This site on the glutaredoxin-related protein from Amygdalobacter poses a mixed chemical problem. Leucine and methionine side chains lie among acidic residues and lysines, beside a loop and strand with accessible backbone groups. A binder has to cover the nonpolar surface without leaving the neighboring polar groups deprived of both water and partners.

Target sequence: MIKVYGMPTCPDCVFVDEQIKDNANFQIIDIGANVRNLREFLSLRDKLEAFLEAKKAGSIGIPCFMLEDGTVSLNPAVVGLKQRTEADVIKGQACSLDGTGC

Starting nanobody (VHH): QVQLVESGGGLVQAGGSLRLSCAASGIIDSIYNMGWYRQAPGKERELVAGILIFIDRTYYADSVKGRFTISRDNAKNTVYLQMNSLKPEDTAVYYCAAQTTSPNQGKYWGQGTQVTVSS

Backbone model:
Amino acid sequence: MIKVYGMPTCPDCVFVDEQIKDNANFQIIDIGANVRNLREFLSLRDKLEAFLEAKKAGSIGIPCFMLEDGTVSLNPAVVGLKQRTEADVIKGQACSLDGTGC
Amino acid sequence: QVQLVESGGGLVQAGGSLRLSCAASGIIDSIYNMGWYRQAPGKERELVAGILIFIDRTYYADSVKGRFTISRDNAKNTVYLQMNSLKPEDTAVYYCAAQTTSPNQGKYWGQGTQVTVSS
Repeated sequence: MIKVYGMPTCPDCVFVDEQIKDNANFQIIDIGANVRNLREFLSLRDKLEAFLEAKKAGSIGIPCFMLEDGTVSLNPAVVGLKQRTEADVIKGQACSLDGTGC
Repeated sequence: QVQLVESGGGLVQAGGSLRLSCAASGIIDSIYNMGWYRQAPGKERELVAGILIFIDRTYYADSVKGRFTISRDNAKNTVYLQMNSLKPEDTAVYYCAAQTTSPNQGKYWGQGTQVTVSS
């Protein structure tokens, strides 16, 4: 089961959540819903270099994917999902300090 | 620069048990994910079990859940795979693997240890 760290107020997370709706291969972990989920995410974000560009951009680093073998990636394509397009970003909101994403 | 050395493989009868060990050495402070894979002749290498060190979570392939247990000794930088209720289908070369926190991360691999389960 692939884990997806995110939260409902993140437009990139919502875009991912719509793609995995009713897909039992994915488990959504809402980091806004309880402190344990947030602590678990932060333990990864604080240490893994996969988050370096997100931190530089002022992003949270979500949606974050943990594959079944424990591999961590911020790229939806790694789990066969689409990213929000530039057109989707114009309609929605930016979550980062530099306006690039969540 | 991580090196992984597996041990504990061997020949065992069906229903028996084995314990595999994987000792990590080199630049080990950055390892966040250690696990076991196996490859039977003519088959793809497949995940068996692993442990996420920073969040202390374990994960298992469905085929081994309830029979295999992964554990870690922090002081020795060693991961263990306790294999119980072994079946002939578990016959494979078992490989230890590790991932580090670096973005250049392919997995580091050990040389493997043979496990043979006879009827």

Numbering is sequential along each chain and follows no antibody scheme, and residues belong to the binder unless assigned to the target. Every statement about binding here rests on a computed assessment of predicted structures, with neither structures nor outcomes measured.

At the start, CDR1 lay against target Leu48 and the stretch from Asp69 to Val72. CDR2 reached from the target helix bearing Glu40, Leu44 and Lys47 across to target Met66 and the Asp69 loop, while CDR3 met target Lys47 to Glu49, Asp69 and Thr71. Each candidate was made from, and compared with, the best design so far, called the template.

## Candidate 1: Leu52Asn, Arg57Tyr

With Leu52Asn and Arg57Tyr in CDR2, predicted binding was stronger. Arg57 had formed a salt bridge with target Glu40 but sat near the like charge of target Lys3. Tyr57 instead packed against target Lys3 and Met66, plausibly relieving repulsion while covering nonpolar surface. Asn52 kept the contact with target Met66, which Ile55 now also reached, although Tyr32 lost a hydrogen bond to target Gly70. Both mutations entered the template, their separate contributions unknown.

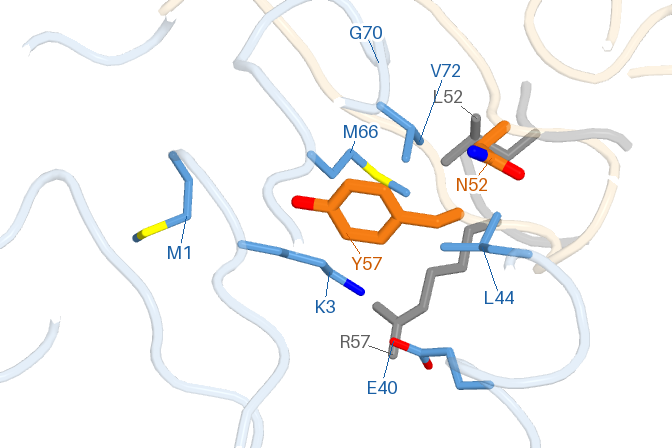
Arg57Tyr and Leu52Asn near target Lys3, Glu40 and Met66, with old side chains gray, new ones orange and target residues blue. The close-ups each come from a single predicted structure, whose polar contacts are dashed; the description keeps to bonds found in a majority of the models.

## Candidate 2: Tyr32Phe, Tyr59Asp, Ser102Gly

Tyr32Phe, Tyr59Asp and Ser102Gly were strongly disfavored by the calculation, and no reliable pose emerged. In the template, Tyr32 and Tyr59 hydrogen-bonded to the target backbone at Val72 and Asp69, respectively, while Ser102 only grazed target Glu49. Phenylalanine lacks the hydroxyl, and aspartate would bring negative charge to an acidic loop, so either could have contributed.

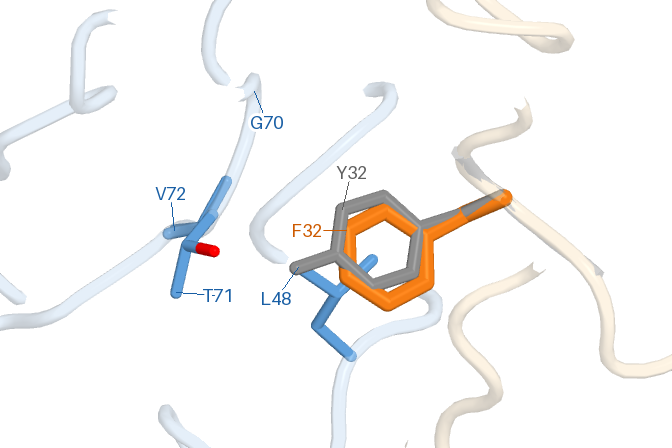
Tyr32Phe laid onto the template's pose, near target Leu48, Gly70 and Val72.

## Candidate 3: Asn33Lys, Phe54Leu, Pro103Leu

Computed binding went down sharply with Asn33Lys, Phe54Leu and Pro103Leu. Each added a contact: Lys33 bonded to target Thr71, Leu54 reached target Leu44, and the Leu103 backbone bonded to target Glu49. However, Tyr32 lost its hold on target Val72, and Gln99 its hydrogen bond to target Thr71. The long lysine may have displaced these neighbors, though it was not tested alone.

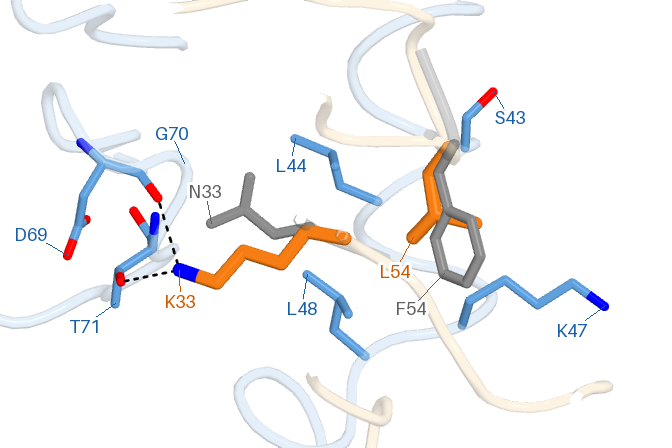
Phe54Leu and Asn33Lys with target Leu44, Leu48, Asp69 and Thr71.

## Candidate 4: Tyr32Arg, Tyr57Pro

The candidate carrying Tyr32Arg and Tyr57Pro was predicted to bind far more weakly. It could not be placed with confidence, so only the old contacts offered clues. Arginine would put a charge where a ring had covered target Leu48 and Val72, while proline would probably fall short of target Lys3 and Met66 and might distort CDR2.

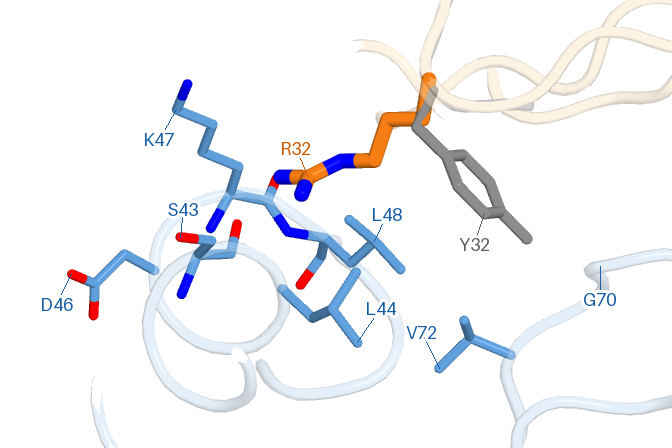
Tyr32Arg superimposed on the template's pose, beside target Lys47, Leu48 and Val72.

## Candidate 5: Phe54Lys, Ile55Asn

Phe54Lys with Ile55Asn made predicted binding much weaker and left the pose uncertain. Phe54 had rested on target Lys47 and Leu48, and Ile55 on target Glu40, Leu44 and Met66. Polar replacements are costly to bury against such hydrocarbon-rich surface, and the new lysine may also have been repelled by target Lys47.

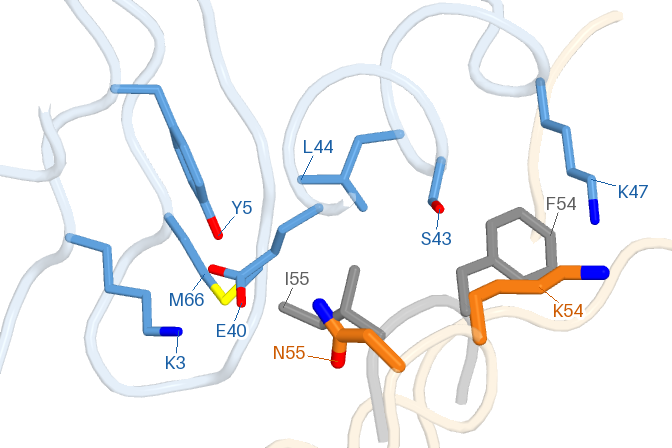
Ile55Asn and Phe54Lys laid onto the template's pose, near target Leu44, Lys47 and Met66.

## Candidate 6: Phe54Leu, Thr101Lys

The calculation favored Phe54Leu with Thr101Lys, and both were carried forward. Leu54 retained target Lys47 and Leu48 and added Leu44, suggesting a good fit for a branched side chain. Lys101 kept threonine's packing and its backbone-to-backbone bond with target Glu49, and its charge may have suited the acidic surroundings. Tyr37 gained a hydrogen bond to target Asp69, and Asn52 one to the target's Gly70 backbone. Phe54Leu alone was therefore unlikely to explain candidate 3.

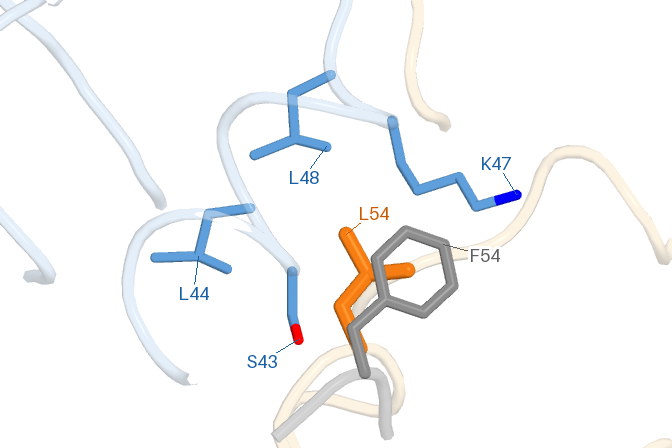
Phe54Leu beside target Ser43, Leu44, Lys47 and Leu48.

## Candidate 7: Tyr32Phe, Asn52Pro, Tyr59Gln

Combining Tyr32Phe, Asn52Pro and Tyr59Gln sent computed binding far down, with no dependable pose. All three original residues had hydrogen-bonded to the target backbone, at Val72, Gly70 and Asp69, respectively. Phenylalanine and proline side chains cannot make such bonds, and glutamine lacks tyrosine's flat packing face, so several anchors probably weakened together.

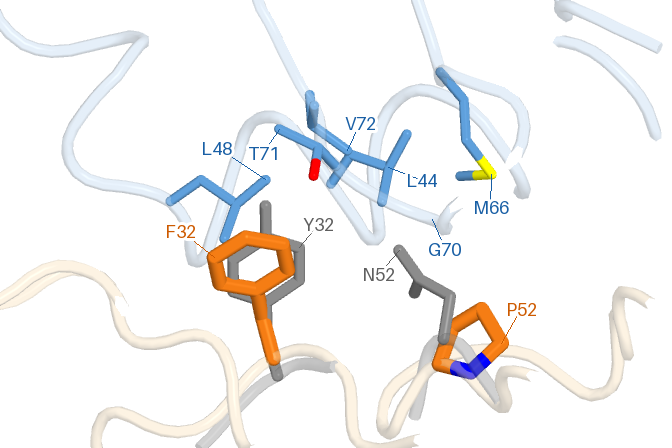
Tyr32Phe and Asn52Pro overlaid on the template's pose, with target Met66, Gly70 and Val72.

## Candidate 8: Pro103Tyr, Lys107Arg

Pro103Tyr and Lys107Arg in CDR3 left predicted binding essentially unchanged, and the template stayed. Tyr103 packed against target Glu49 and Ala50, bonding to the former through its own backbone. Arg107 preserved the salt bridge with target Asp69 and added a hydrogen bond to target Thr71. Tyr37 lost its bond to target Asp69, perhaps offsetting these additions.

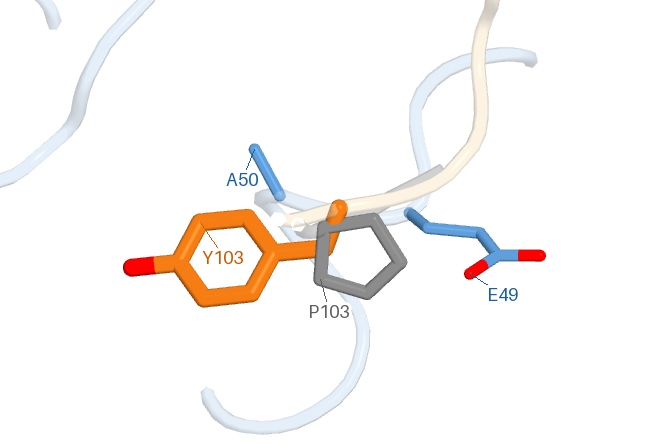
Pro103Tyr beside target Glu49 and Ala50.

## Candidate 9: Tyr32Asn, Tyr59Phe

Predicted binding was far weaker with Tyr32Asn and Tyr59Phe, and the complex had no trustworthy geometry. Asparagine was probably too short to span target Leu48 and Val72 as Tyr32 had. Phe59 kept a ring but had no hydroxyl to offer the backbone of target Asp69.

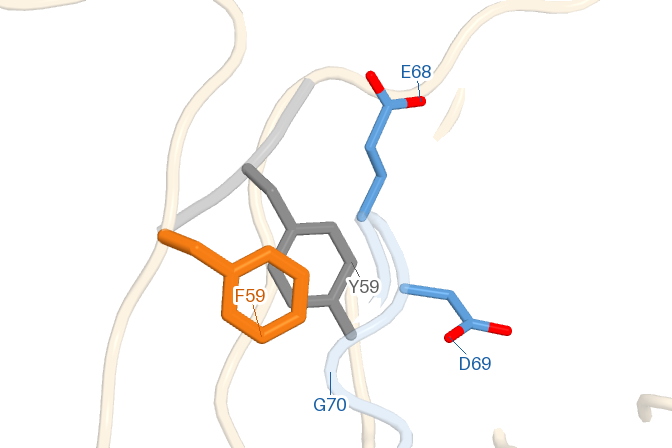
Tyr59Phe with target Glu68, Asp69 and Gly70.

## Candidate 10: Pro103Tyr, Gly106Lys, Lys107Arg

With Pro103Tyr, Gly106Lys and Lys107Arg, the nanobody was predicted to bind more tightly and became the template. Tyr103 and Arg107 made much the same contacts as in candidate 8, and Tyr37 again lost its bond, but Gln105 now bonded to the backbone of target Val72. Only Gly106Lys distinguished the two candidates, so it made the difference in this background. Since Lys106 had no persistent target contact, its effect was presumably indirect, through a reshaped CDR3 or longer-range attraction to the acidic surface.

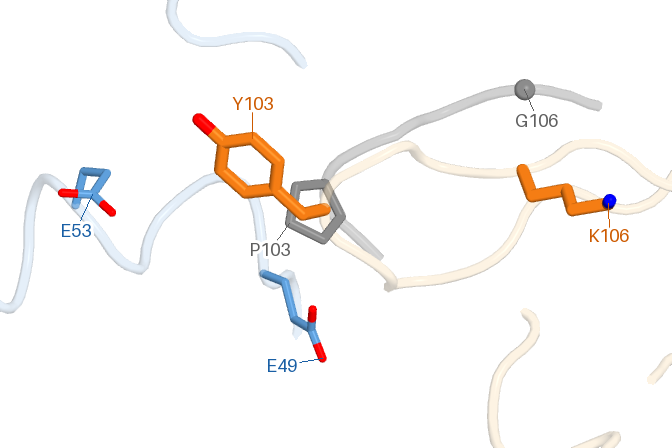
Pro103Tyr and Gly106Lys with target Glu49 and Glu53.

## Candidate 11: Tyr57Thr, Lys101Thr

Tyr57Thr and the reversion Lys101Thr were disfavored by the calculation. The short Thr57 scarcely reached target Lys3 and Met66, which the ring had covered. Thr101 kept the backbone bond to target Glu49 and touched target Lys47 as well as Leu48. Lost packing at position 57 was the visible cost, though removing a positive charge may also have mattered.

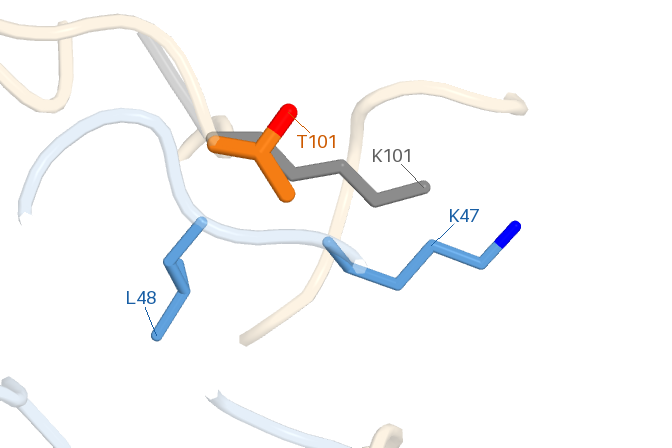
Lys101Thr beside target Lys47 and Leu48.

## Candidate 12: Tyr59Trp, Lys101Arg

Computed binding went down with Tyr59Trp and Lys101Arg. Trp59 bonded to the target backbone at Glu68 instead of Asp69, and both Asn33 and framework Leu47 lost contacts around that loop, perhaps crowded by the larger ring. Arg101 brought its charge close to target Lys47. New bonds from Tyr32 and Arg107 to the target backbone apparently did not compensate.

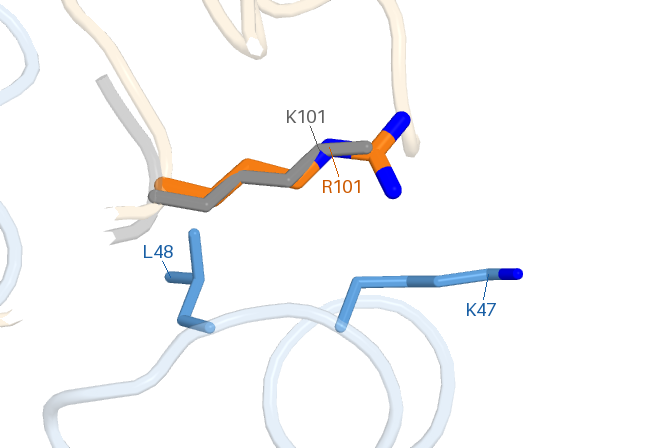
Lys101Arg with target Lys47 and Leu48.

## Candidate 13: Lys101Thr, Ser102Thr, Tyr103Pro

Together, Lys101Thr, Ser102Thr and Tyr103Pro weakened predicted binding. Thr102 gained a hydrogen bond to target Glu49, but positions 101 and 103 lost their backbone bonds to it, and Pro103 made no lasting contact. Tyr32 also switched its bond from target Val72 to Gly70. Because Thr101 had kept its backbone bond in candidate 11, a shift of the loop seemed likelier than a fault of threonine alone.

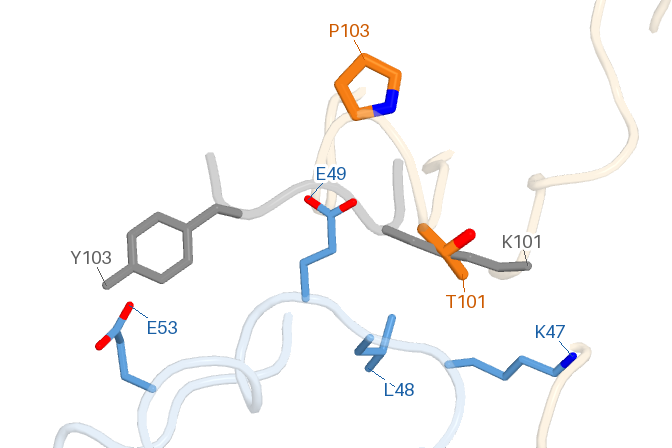
Lys101Thr and Tyr103Pro near target Lys47, Leu48 and Glu49.

## Candidate 14: Asn33Asp, Arg107Ser

The calculation heavily disfavored Asn33Asp with Arg107Ser and settled on no convincing pose. Asn33 had bonded to the target backbone at Asp69 and Gly70, while Arg107 had paired with target Asp69 and bonded to target Thr71. Turning a hydrogen-bond donor into a carboxylate while removing the nearby positive charge probably made this region repel the acidic loop.

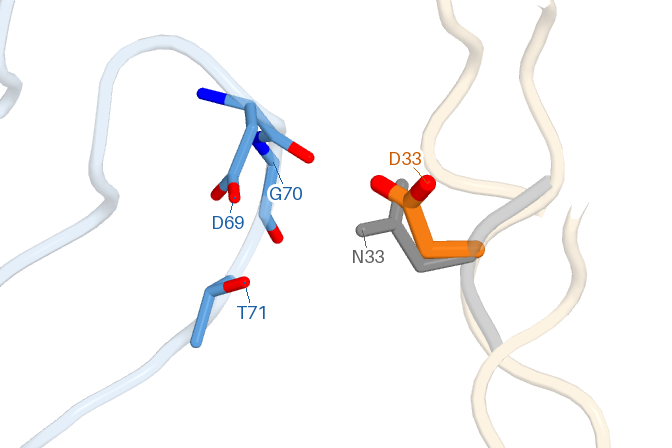
Asn33Asp laid onto the template's pose, by target Asp69, Gly70 and Thr71.

## Candidate 15: Tyr32Arg, Tyr59Val

Tyr32Arg and Tyr59Val gave a design predicted to bind much more weakly, with its placement unresolved. Valine could not reproduce the hydrogen bond from Tyr59 to target Asp69, and arginine seemed a poor substitute for a ring against target Leu48. As in earlier changes to both tyrosines, their shares could not be separated.

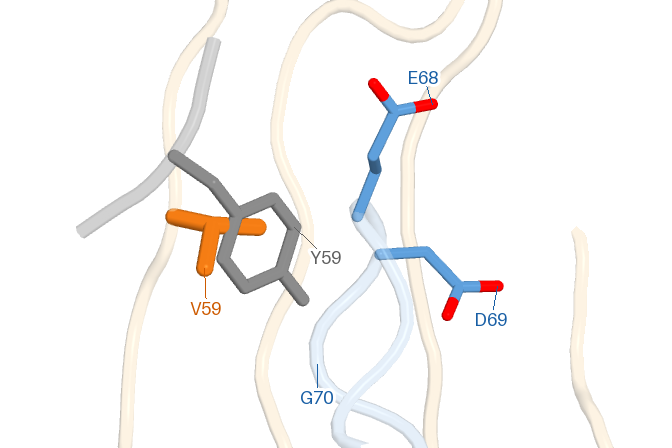
Tyr59Val beside target Glu68, Asp69 and Gly70.

## Candidate 16: Asn52Leu, Tyr57Gln, Gln105Leu

Predicted binding was weaker after Asn52Leu, Tyr57Gln and Gln105Leu. The leucines gave up hydrogen bonds to the target backbone at Gly70 and Val72. Gln57 bonded to target Lys3 and Glu40, but neither it nor Ile55 covered target Met66. Its polar contacts, and new ones from Tyr32 and Arg107, apparently counted for less than what was lost.

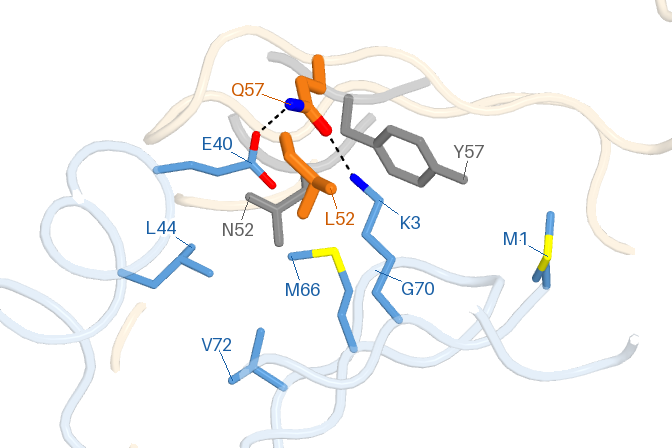
Asn52Leu and Tyr57Gln among target Lys3, Glu40, Met66 and Gly70.

## Candidate 17: Tyr32Trp, Asn33Gly

Computed binding fell steeply with Tyr32Trp and Asn33Gly, and no credible pose remained. Tryptophan may have been too bulky for the space Tyr32 occupied between target Leu48 and Val72. Glycine removed the side chain that had met target Asp69 and Gly70, and could also have loosened CDR1.

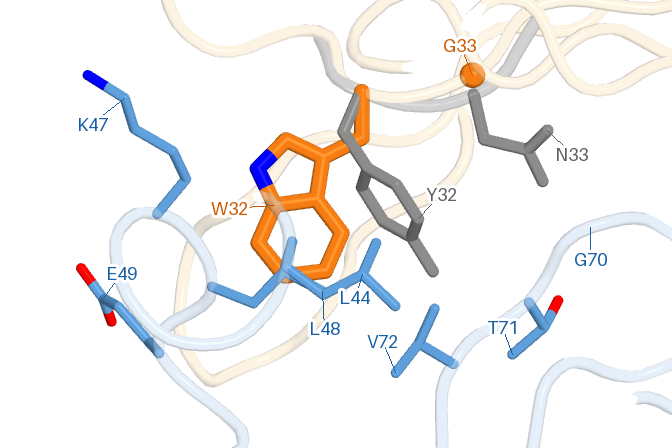
Tyr32Trp and Asn33Gly superimposed on the template's pose, near target Leu48, Gly70 and Val72.

## Candidate 18: Leu54Thr, Ser102Tyr, Gln105Val

Leu54Thr, Ser102Tyr and Gln105Val produced a large drop in predicted binding. Thr54 touched target Ser43, Leu44 and Lys47 but no longer Leu48, and Val105 lost glutamine's bond to target Val72. Tyr102 packed against target Glu49, seemingly too little to offset the smaller nonpolar contact and the missing bond.

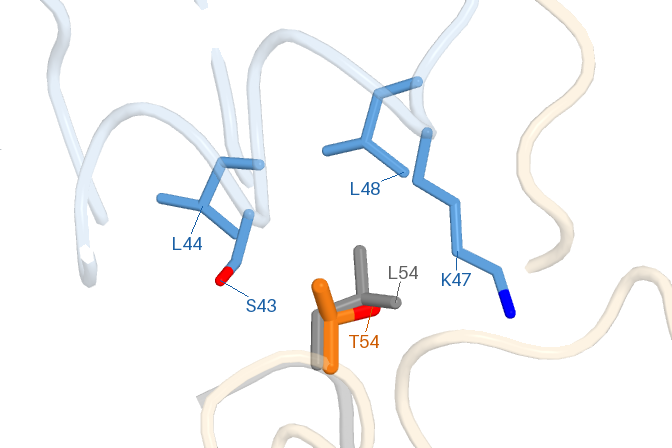
Leu54Thr with target Ser43, Leu44, Lys47 and Leu48.

## The resulting design

Candidate 10 was the best overall, with a confidently modelled interface and far stronger predicted binding than the starting nanobody. It carried Leu52Asn, Phe54Leu, Arg57Tyr, Thr101Lys, Pro103Tyr, Gly106Lys and Lys107Arg.

Final sequence: QVQLVESGGGLVQAGGSLRLSCAASGIIDSIYNMGWYRQAPGKERELVAGINILIDYTYYADSVKGRFTISRDNAKNTVYLQMNSLKPEDTAVYYCAAQTKSYNQKRYWGQGTQVTVSS

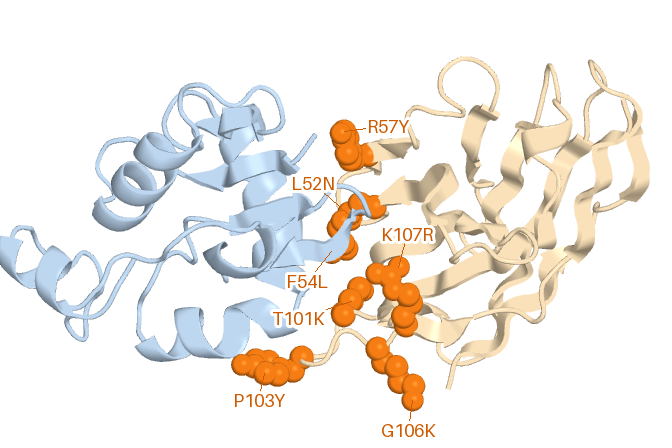
The whole final complex, with the target pale blue, the binder pale orange and side chains that differ from the start as orange spheres.

## What this target wants

The predictions favored hydrogen bonding along the target backbone from Asp69 to Val72, supplied by Tyr32, Asn33, Asn52, Tyr59 and Gln105, with Gln99 meeting target Thr71. Every candidate that replaced Tyr32 lacked a reliable pose, although each carried other mutations too. Over target Leu44, Leu48 and Met66, the calculation preferred aliphatic Leu54 and Ile55, flanked by a neutral aromatic ring at position 57 beside target Lys3.

In CDR3, the favored arrangement had backbone bonds from positions 101 and 103 to target Glu49, lysine or arginine at 107 opposite target Asp69, and lysines at 101 and 106. Only the effect of Lys106 was isolated.

The predictions disfavored combinations that put acidic residues at 33 or 59, polar ones at 54 or 55, tryptophan at 32 or 59, proline at 52 or 57, or arginine at 101 near target Lys47. Extra contacts did not rescue predicted binding in candidates that gave up nonpolar cover or the bond from Tyr32 to target Val72.